A binder for this site on the UspA domain-containing protein from Mesangiospermae faces a mixed chemical problem. It meets a β-strand with backbone groups available for hydrogen bonding, nonpolar side chains around that strand, and positive charges in the nearby loops.

Target sequence: MAADRRVGIAVDFSPSSKNALKWAVDNVIRKGDHLILVAVRPEGHYDEGDQIQLWEATGSPLIPLSEFCDPIIMKRYGVKPDPETLDIVTTAARQTQIEVLMKIYWGDPREKLCEAIDTIPLSCIIVGNRGLGTLKRAIMGSVSNYVVNNASCPVTVVKHHV

Starting minibinder, 87 residues: SAKEAYEALLEEVEAIVVLKAGMLFDAKDFEKYDPFVFAVDADEGEEPEYEPITEGSVPAEAIQQIMDDYFGNNPDGTLEVLARRKQ

Predicted starting complex, target first:
């Protein structure tokens, strides 16, 4: 039996990231995959005492869906995934019987997404694109472009029409 | 016009995948993708222009040369860009 893929998706709970998540569930994810939502938050203060320096260095633990859908648990991380994101992943987990996890980093998304690729590690990563506004330019934003040029795994960039 | 054909091609693309030599992946994961030549990023002062790919009109070697020229001719880091078109 082949080893299961760890499919990463960068999420910031924007319309672009939700579009990429829907697309990934419909077009990439298959039975046996682990879907790992990678969120990168700004560096900031946390009221959760002793663990702040560790999380800034390594990110959060991998958080299973059963926990990251619970706002009481997620208060500790200062993250509240939006209802649409939760609906997409809960539906996907039920229909395809995949494991869904979240990993949270604090810092620069360009650097932290590449760190996630290497250290989780990810088999591939899916990112959204906010668009460049013209048809002559690439369909990638600055974070997507950085990840494409620096990632150690395949990078899928999903186009979002706004 | 050539510009209009290129813009119509870009409207068909819903996602791209970027691959590099040495990456581990299952080729079957990308069976629904086609090679695609387009600007990914341009360095200061360089704004490459690309003609649209028309079916059967461009030899595969020329397409690969355009991709190598645009993404950088690095023997260890040649990028492959694949496109998934709308259904």

Nothing here is measured; every structure and outcome is a prediction.

At the start, the binder's first strand pairs with the target's, joining the backbones of binder Glu14, Ile16 and Val18 to target Lys159, Val157 and Val155. Binder Leu19, Met23, Phe25 and Phe30 gather around target Pro154, and binder Asp29 forms salt bridges with target Arg5 and Arg30. Each candidate is made from the running best, initially this design.

Lysine in place of Glu11 and glutamine in place of Val13 in the binder are predicted to weaken binding greatly. Both original residues, in the first helix and the following loop, only graze target Lys159, with Glu11 also near His161. The candidate has no reliable bound structure. Repulsion between the lysines is plausible, but the two substitutions cannot be separated.

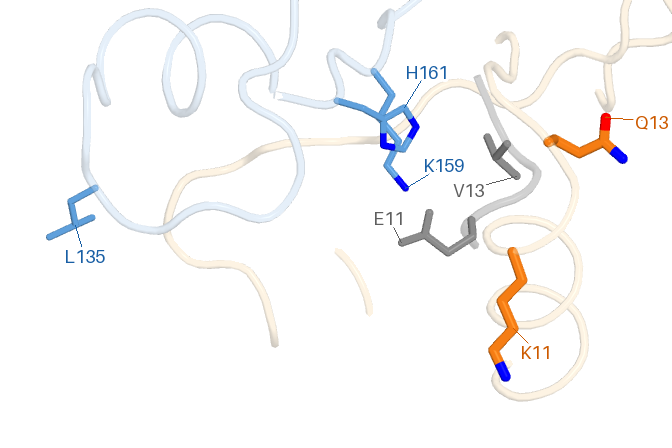
Lysine in place of Glu11 and glutamine in place of Val13 near target Lys159 and His161, with old side chains gray, new ones orange and target residues blue. Only one of the repeated predictions is pictured each time, with dashes for its possible hydrogen bonds; the text goes by what most predictions agree on, which may be fewer bonds.

Isoleucine in place of Glu7 and valine in place of Lys20 in the binder: likely a far poorer binder than the running best. Glu7, in the first helix, has no lasting target contact, while loop residue Lys20 hydrogen-bonds to the backbone of target Asn149. Valine's side chain cannot make that bond, which may help explain why the candidate cannot be placed with confidence.

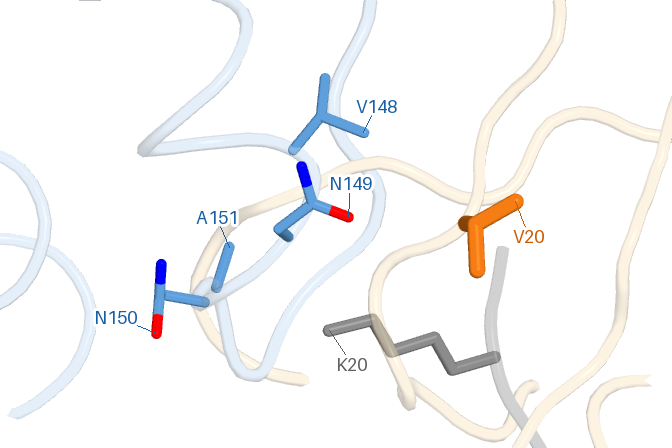
Valine in place of Lys20, overlaid on the earlier pose beside target Val148 through Ala151.

With aspartate in place of Glu14 and lysine in place of Tyr33, binding would probably be severely compromised. Binder Glu14 rests against target Trp23 and hydrogen-bonds to it, while Tyr33, on the binder's second strand, brushes target Trp23 and Thr156. No dependable complex emerges. Both substitutions alter the surroundings of one tryptophan, and either could be responsible.

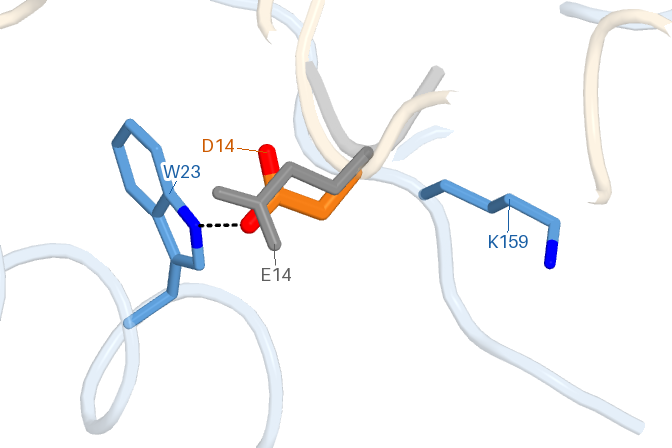
Aspartate in place of Glu14, with target Trp23 and Lys159.

Bottom line on leucine in place of Glu7 and glutamine in place of Met23: poorer predicted binding. Binder position 7 still makes no steady contact. In the binder's loop, Gln23 keeps methionine's packing against target Ser152, Cys153 and Pro154 and adds hydrogen bonds to the backbones of Ala151 and Cys153. Binder Asp26 gains a salt bridge with target Arg30, but Phe30 leaves target Pro154. The new bonds may not repay the cost of stripping water from an amide.

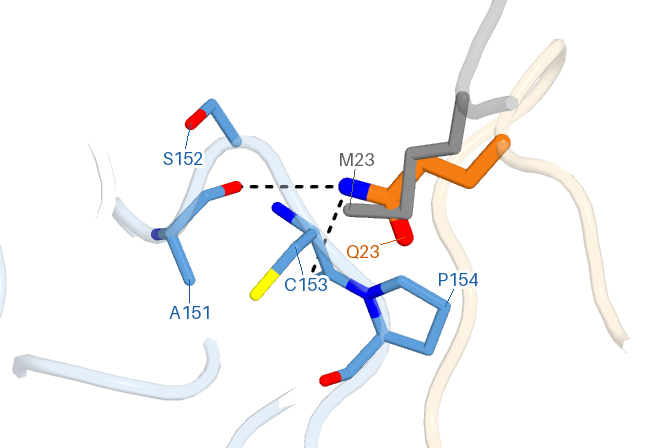
Glutamine in place of Met23, with target Ala151 through Pro154.

Phenylalanine in place of Tyr33 in the binder is expected to leave binding about as it is. Either ring makes only glancing contact with target Trp23 and Thr156, suggesting that the hydroxyl contributes little here. The starting design remains the running best.

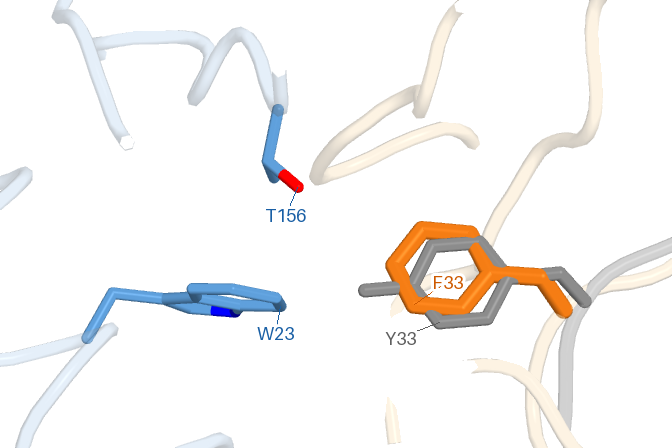
Phenylalanine in place of Tyr33, with target Trp23 and Thr156.

Leucine in place of Glu14 and phenylalanine in place of Met23 in the binder: likely much poorer than the running best. Leucine cannot reproduce glutamate's hydrogen bond to target Trp23, and a rigid ring may fit poorly where methionine lies along target Ser152 to Pro154. With no trustworthy pose, both explanations remain conjecture.

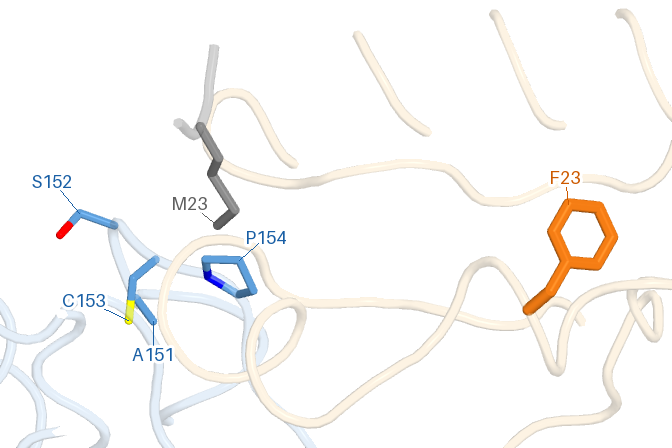
Phenylalanine in place of Met23, overlaid on the earlier pose beside target Ala151 through Pro154.

With alanine in place of Gly72, binding would probably be improved. This position, in the binder's second helix, has no steady target contact before or after. The pose shifts, however, bringing binder Lys3 against target Met140 and Asn145, and binder Tyr6 against Met140. Alanine favors helices more than glycine does, so the effect may be indirect, through a steadier fold. The candidate becomes the running best, and Ala72 is carried forward.

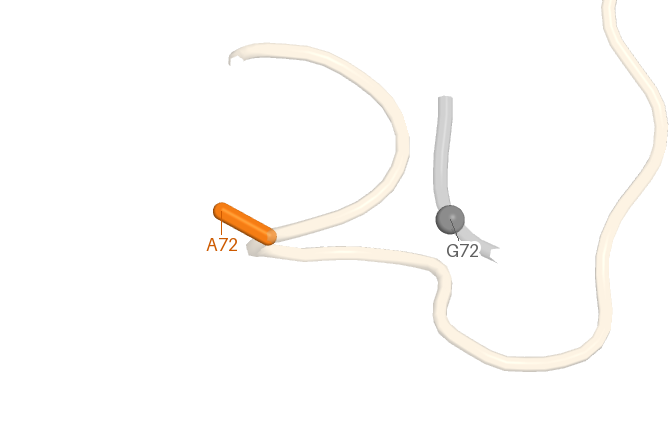
Alanine in place of Gly72, with the old binder overlaid on the new pose and no target residue close enough to draw.

Bottom line on valine in place of both Lys3 and Tyr33: much poorer predicted binding. Binder Lys3, in the first helix, packs against target Met140 and Asn145 and hydrogen-bonds to the Met140 backbone, whereas Val3 meets only Gly141. Binder Val33 merely skims target Asn27. Binder Tyr6 loses its packing against target Met140, and Leu10 and Ile16 lose theirs against Val157. New contacts from binder Leu10 and Phe30 to target Val158 and Trp23, respectively, apparently do not compensate.

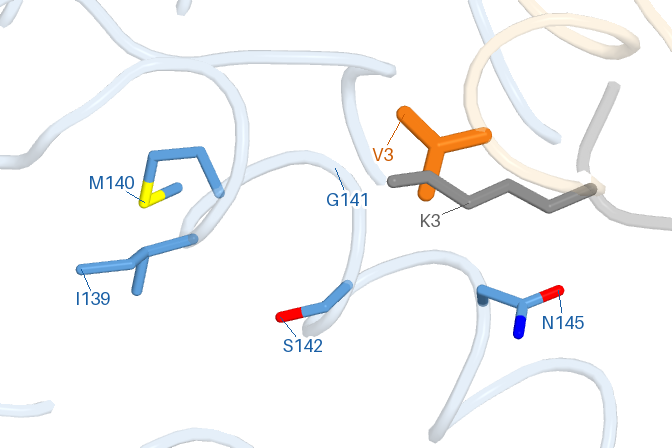
Valine in place of Lys3, with target Met140, Gly141 and Asn145.

Glutamate in place of Lys32 in the binder is predicted to weaken binding. This loop position loses its faint contact with target Asn27, while binder Glu7 gains one with target Ala138. These small changes do not explain the outcome, though the reversed charge may matter.

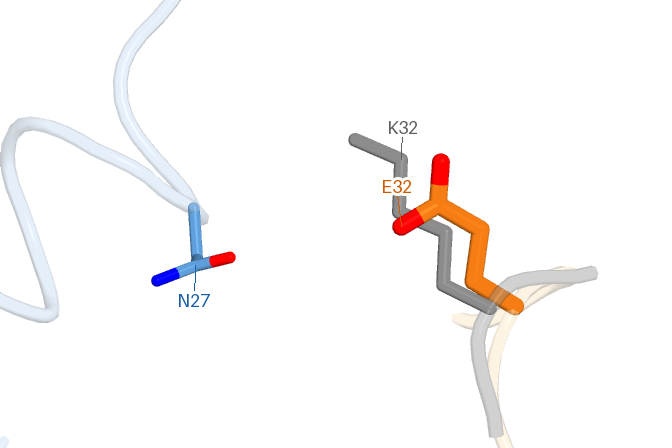
Glutamate in place of Lys32, with target Asn27.

Arginine in place of Glu11 and leucine in place of Met23 in the binder: likely a far poorer binder than the running best. Beforehand, the Glu11 backbone hydrogen-bonds to target Lys159 and Met23 lies against target Ser152 to Pro154; afterward, the binding mode is uncertain. Leucine is nonpolar but branched, so shape may be at fault, although the arginine could equally be.

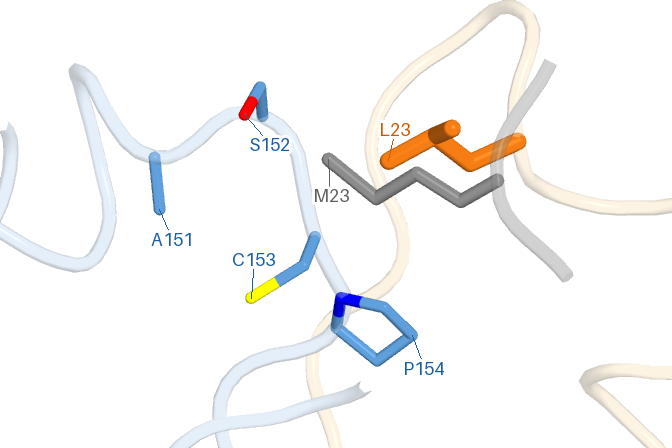
Leucine in place of Met23, with target Ala151 through Pro154.

With glutamine in place of Glu14, binding would probably be badly compromised. Binder Glu14 engages target Trp23 and pairs with the Lys159 backbone. Glutamine is similar in size and could in principle do both, yet no convincing complex results. The position is evidently sensitive, but the contacts do not say why.

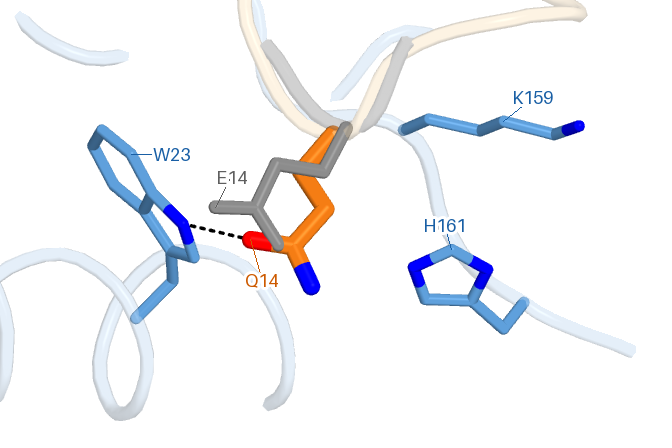
Glutamine in place of Glu14, with target Trp23, Lys159 and His161.

Bottom line on leucine in place of Val18 and tryptophan in place of Phe25: far poorer computed binding. Binder Val18 pairs with target Val155 and nestles against Val148, while Phe25 reaches target Pro154 from the binder's loop. The candidate finds no reliable placement. Both replacements are larger, so crowding at either position is a reasonable inference.

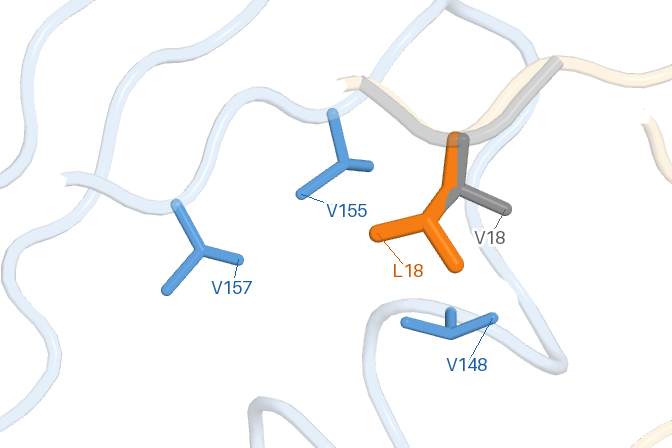
Leucine in place of Val18, with target Val148, Val155 and Val157.

Aspartate in place of Glu14 and arginine in place of Asp26 in the binder are expected to weaken binding sharply. The bound arrangement is again unresolved. Aspartate may fail to reproduce glutamate's contacts with target Trp23. Binder Asp26 has no stable partner, but arginine there adds positive charge to a loop facing target Arg5 and Arg30, which could also hurt.

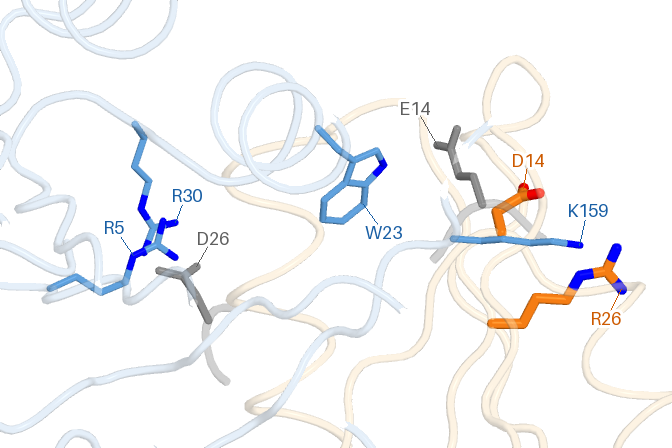
Aspartate in place of Glu14 and arginine in place of Asp26, with target Arg5, Trp23, Arg30 and Lys159.

Isoleucine in place of Met23 in the binder: likely a much poorer binder than the running best. This substitution alone is enough to leave the pose undefined. Since both residues are hydrophobic, the result suggests that target Ser152, Cys153 and Pro154 accommodate methionine's flexible, unbranched chain better than one branched next to the backbone.

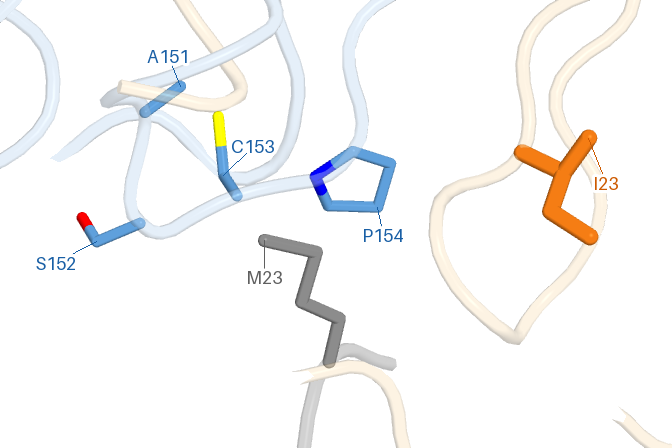
Isoleucine in place of Met23, overlaid on the earlier pose beside target Ala151 through Pro154.

With phenylalanine in place of both Glu14 and Tyr33, binding would probably be greatly improved. Binder Phe14 keeps the backbone bond to target Lys159 but leaves Trp23 to lie against His161, while binder Phe33 now packs against target Trp23 and Asn27. As the pose shifts, binder Lys20 and Lys28 settle against target Asn149 and Arg30, and binder Asp26 forms a salt bridge with Arg5. Binder Lys3 and Tyr6 lose their packing around target Met140.

Phe33 alone makes little difference in the starting design, which points to Phe14 or to cooperation between the rings, but Phe14 is never tested alone. One ring may take over at target Trp23 as the other moves to His161. Both substitutions are kept.

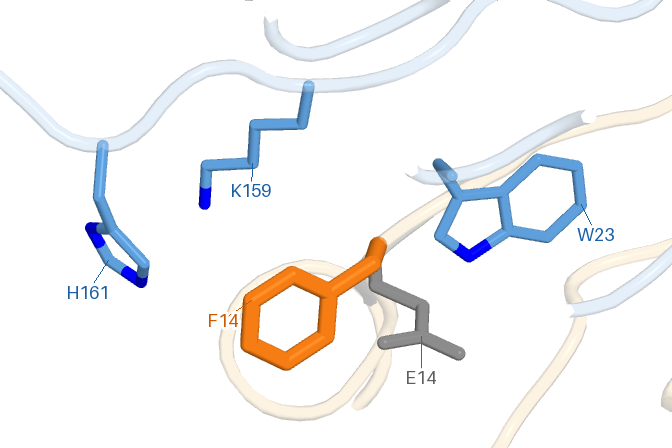
Phenylalanine in place of Glu14, with target Trp23, Lys159 and His161.

The overall best design combines Phe14, Phe33 and Ala72. Its interface is modelled with confidence, and it is predicted to bind far better than the start.

Final sequence: SAKEAYEALLEEVFAIVVLKAGMLFDAKDFEKFDPFVFAVDADEGEEPEYEPITEGSVPAEAIQQIMDDYFANNPDGTLEVLARRKQ

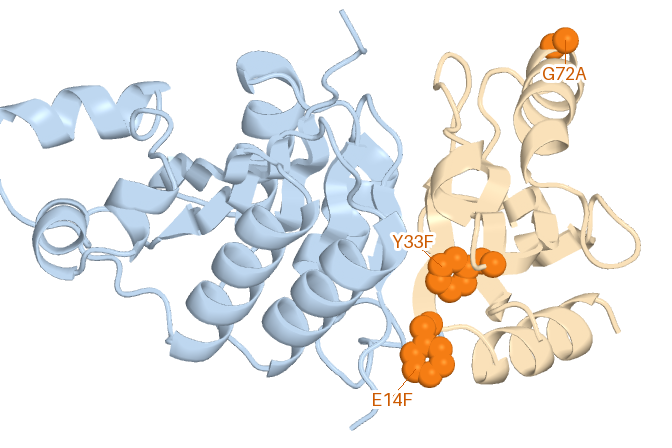
The whole final complex, with the target pale blue, the binder pale orange and side chains that differ from the start as orange spheres.

The predictions favor a binder strand that pairs with target Lys159, Val157 and Val155 through positions 14, 16 and 18, with a compact valine at 18 against target Val148. They favor nonpolar Leu19 and flexible, unbranched Met23 against target Pro154, and phenylalanines together at 14 and 33 for target His161, Trp23 and Asn27. The favored design also has Lys20 beside target Asn149, acidic residues at 26 and 29 for target Arg5 and Arg30, Lys32 bonded to the backbone of the target's Asp26, and helix-favoring alanine at 72.

Single substitutions argue against isoleucine at binder position 23, glutamine at 14 and glutamate at 32. Paired substitutions argue, less specifically, against other replacements for Met23, aspartate or leucine at 14, nonaromatic residues at 33, and added bulk at 18 and 25.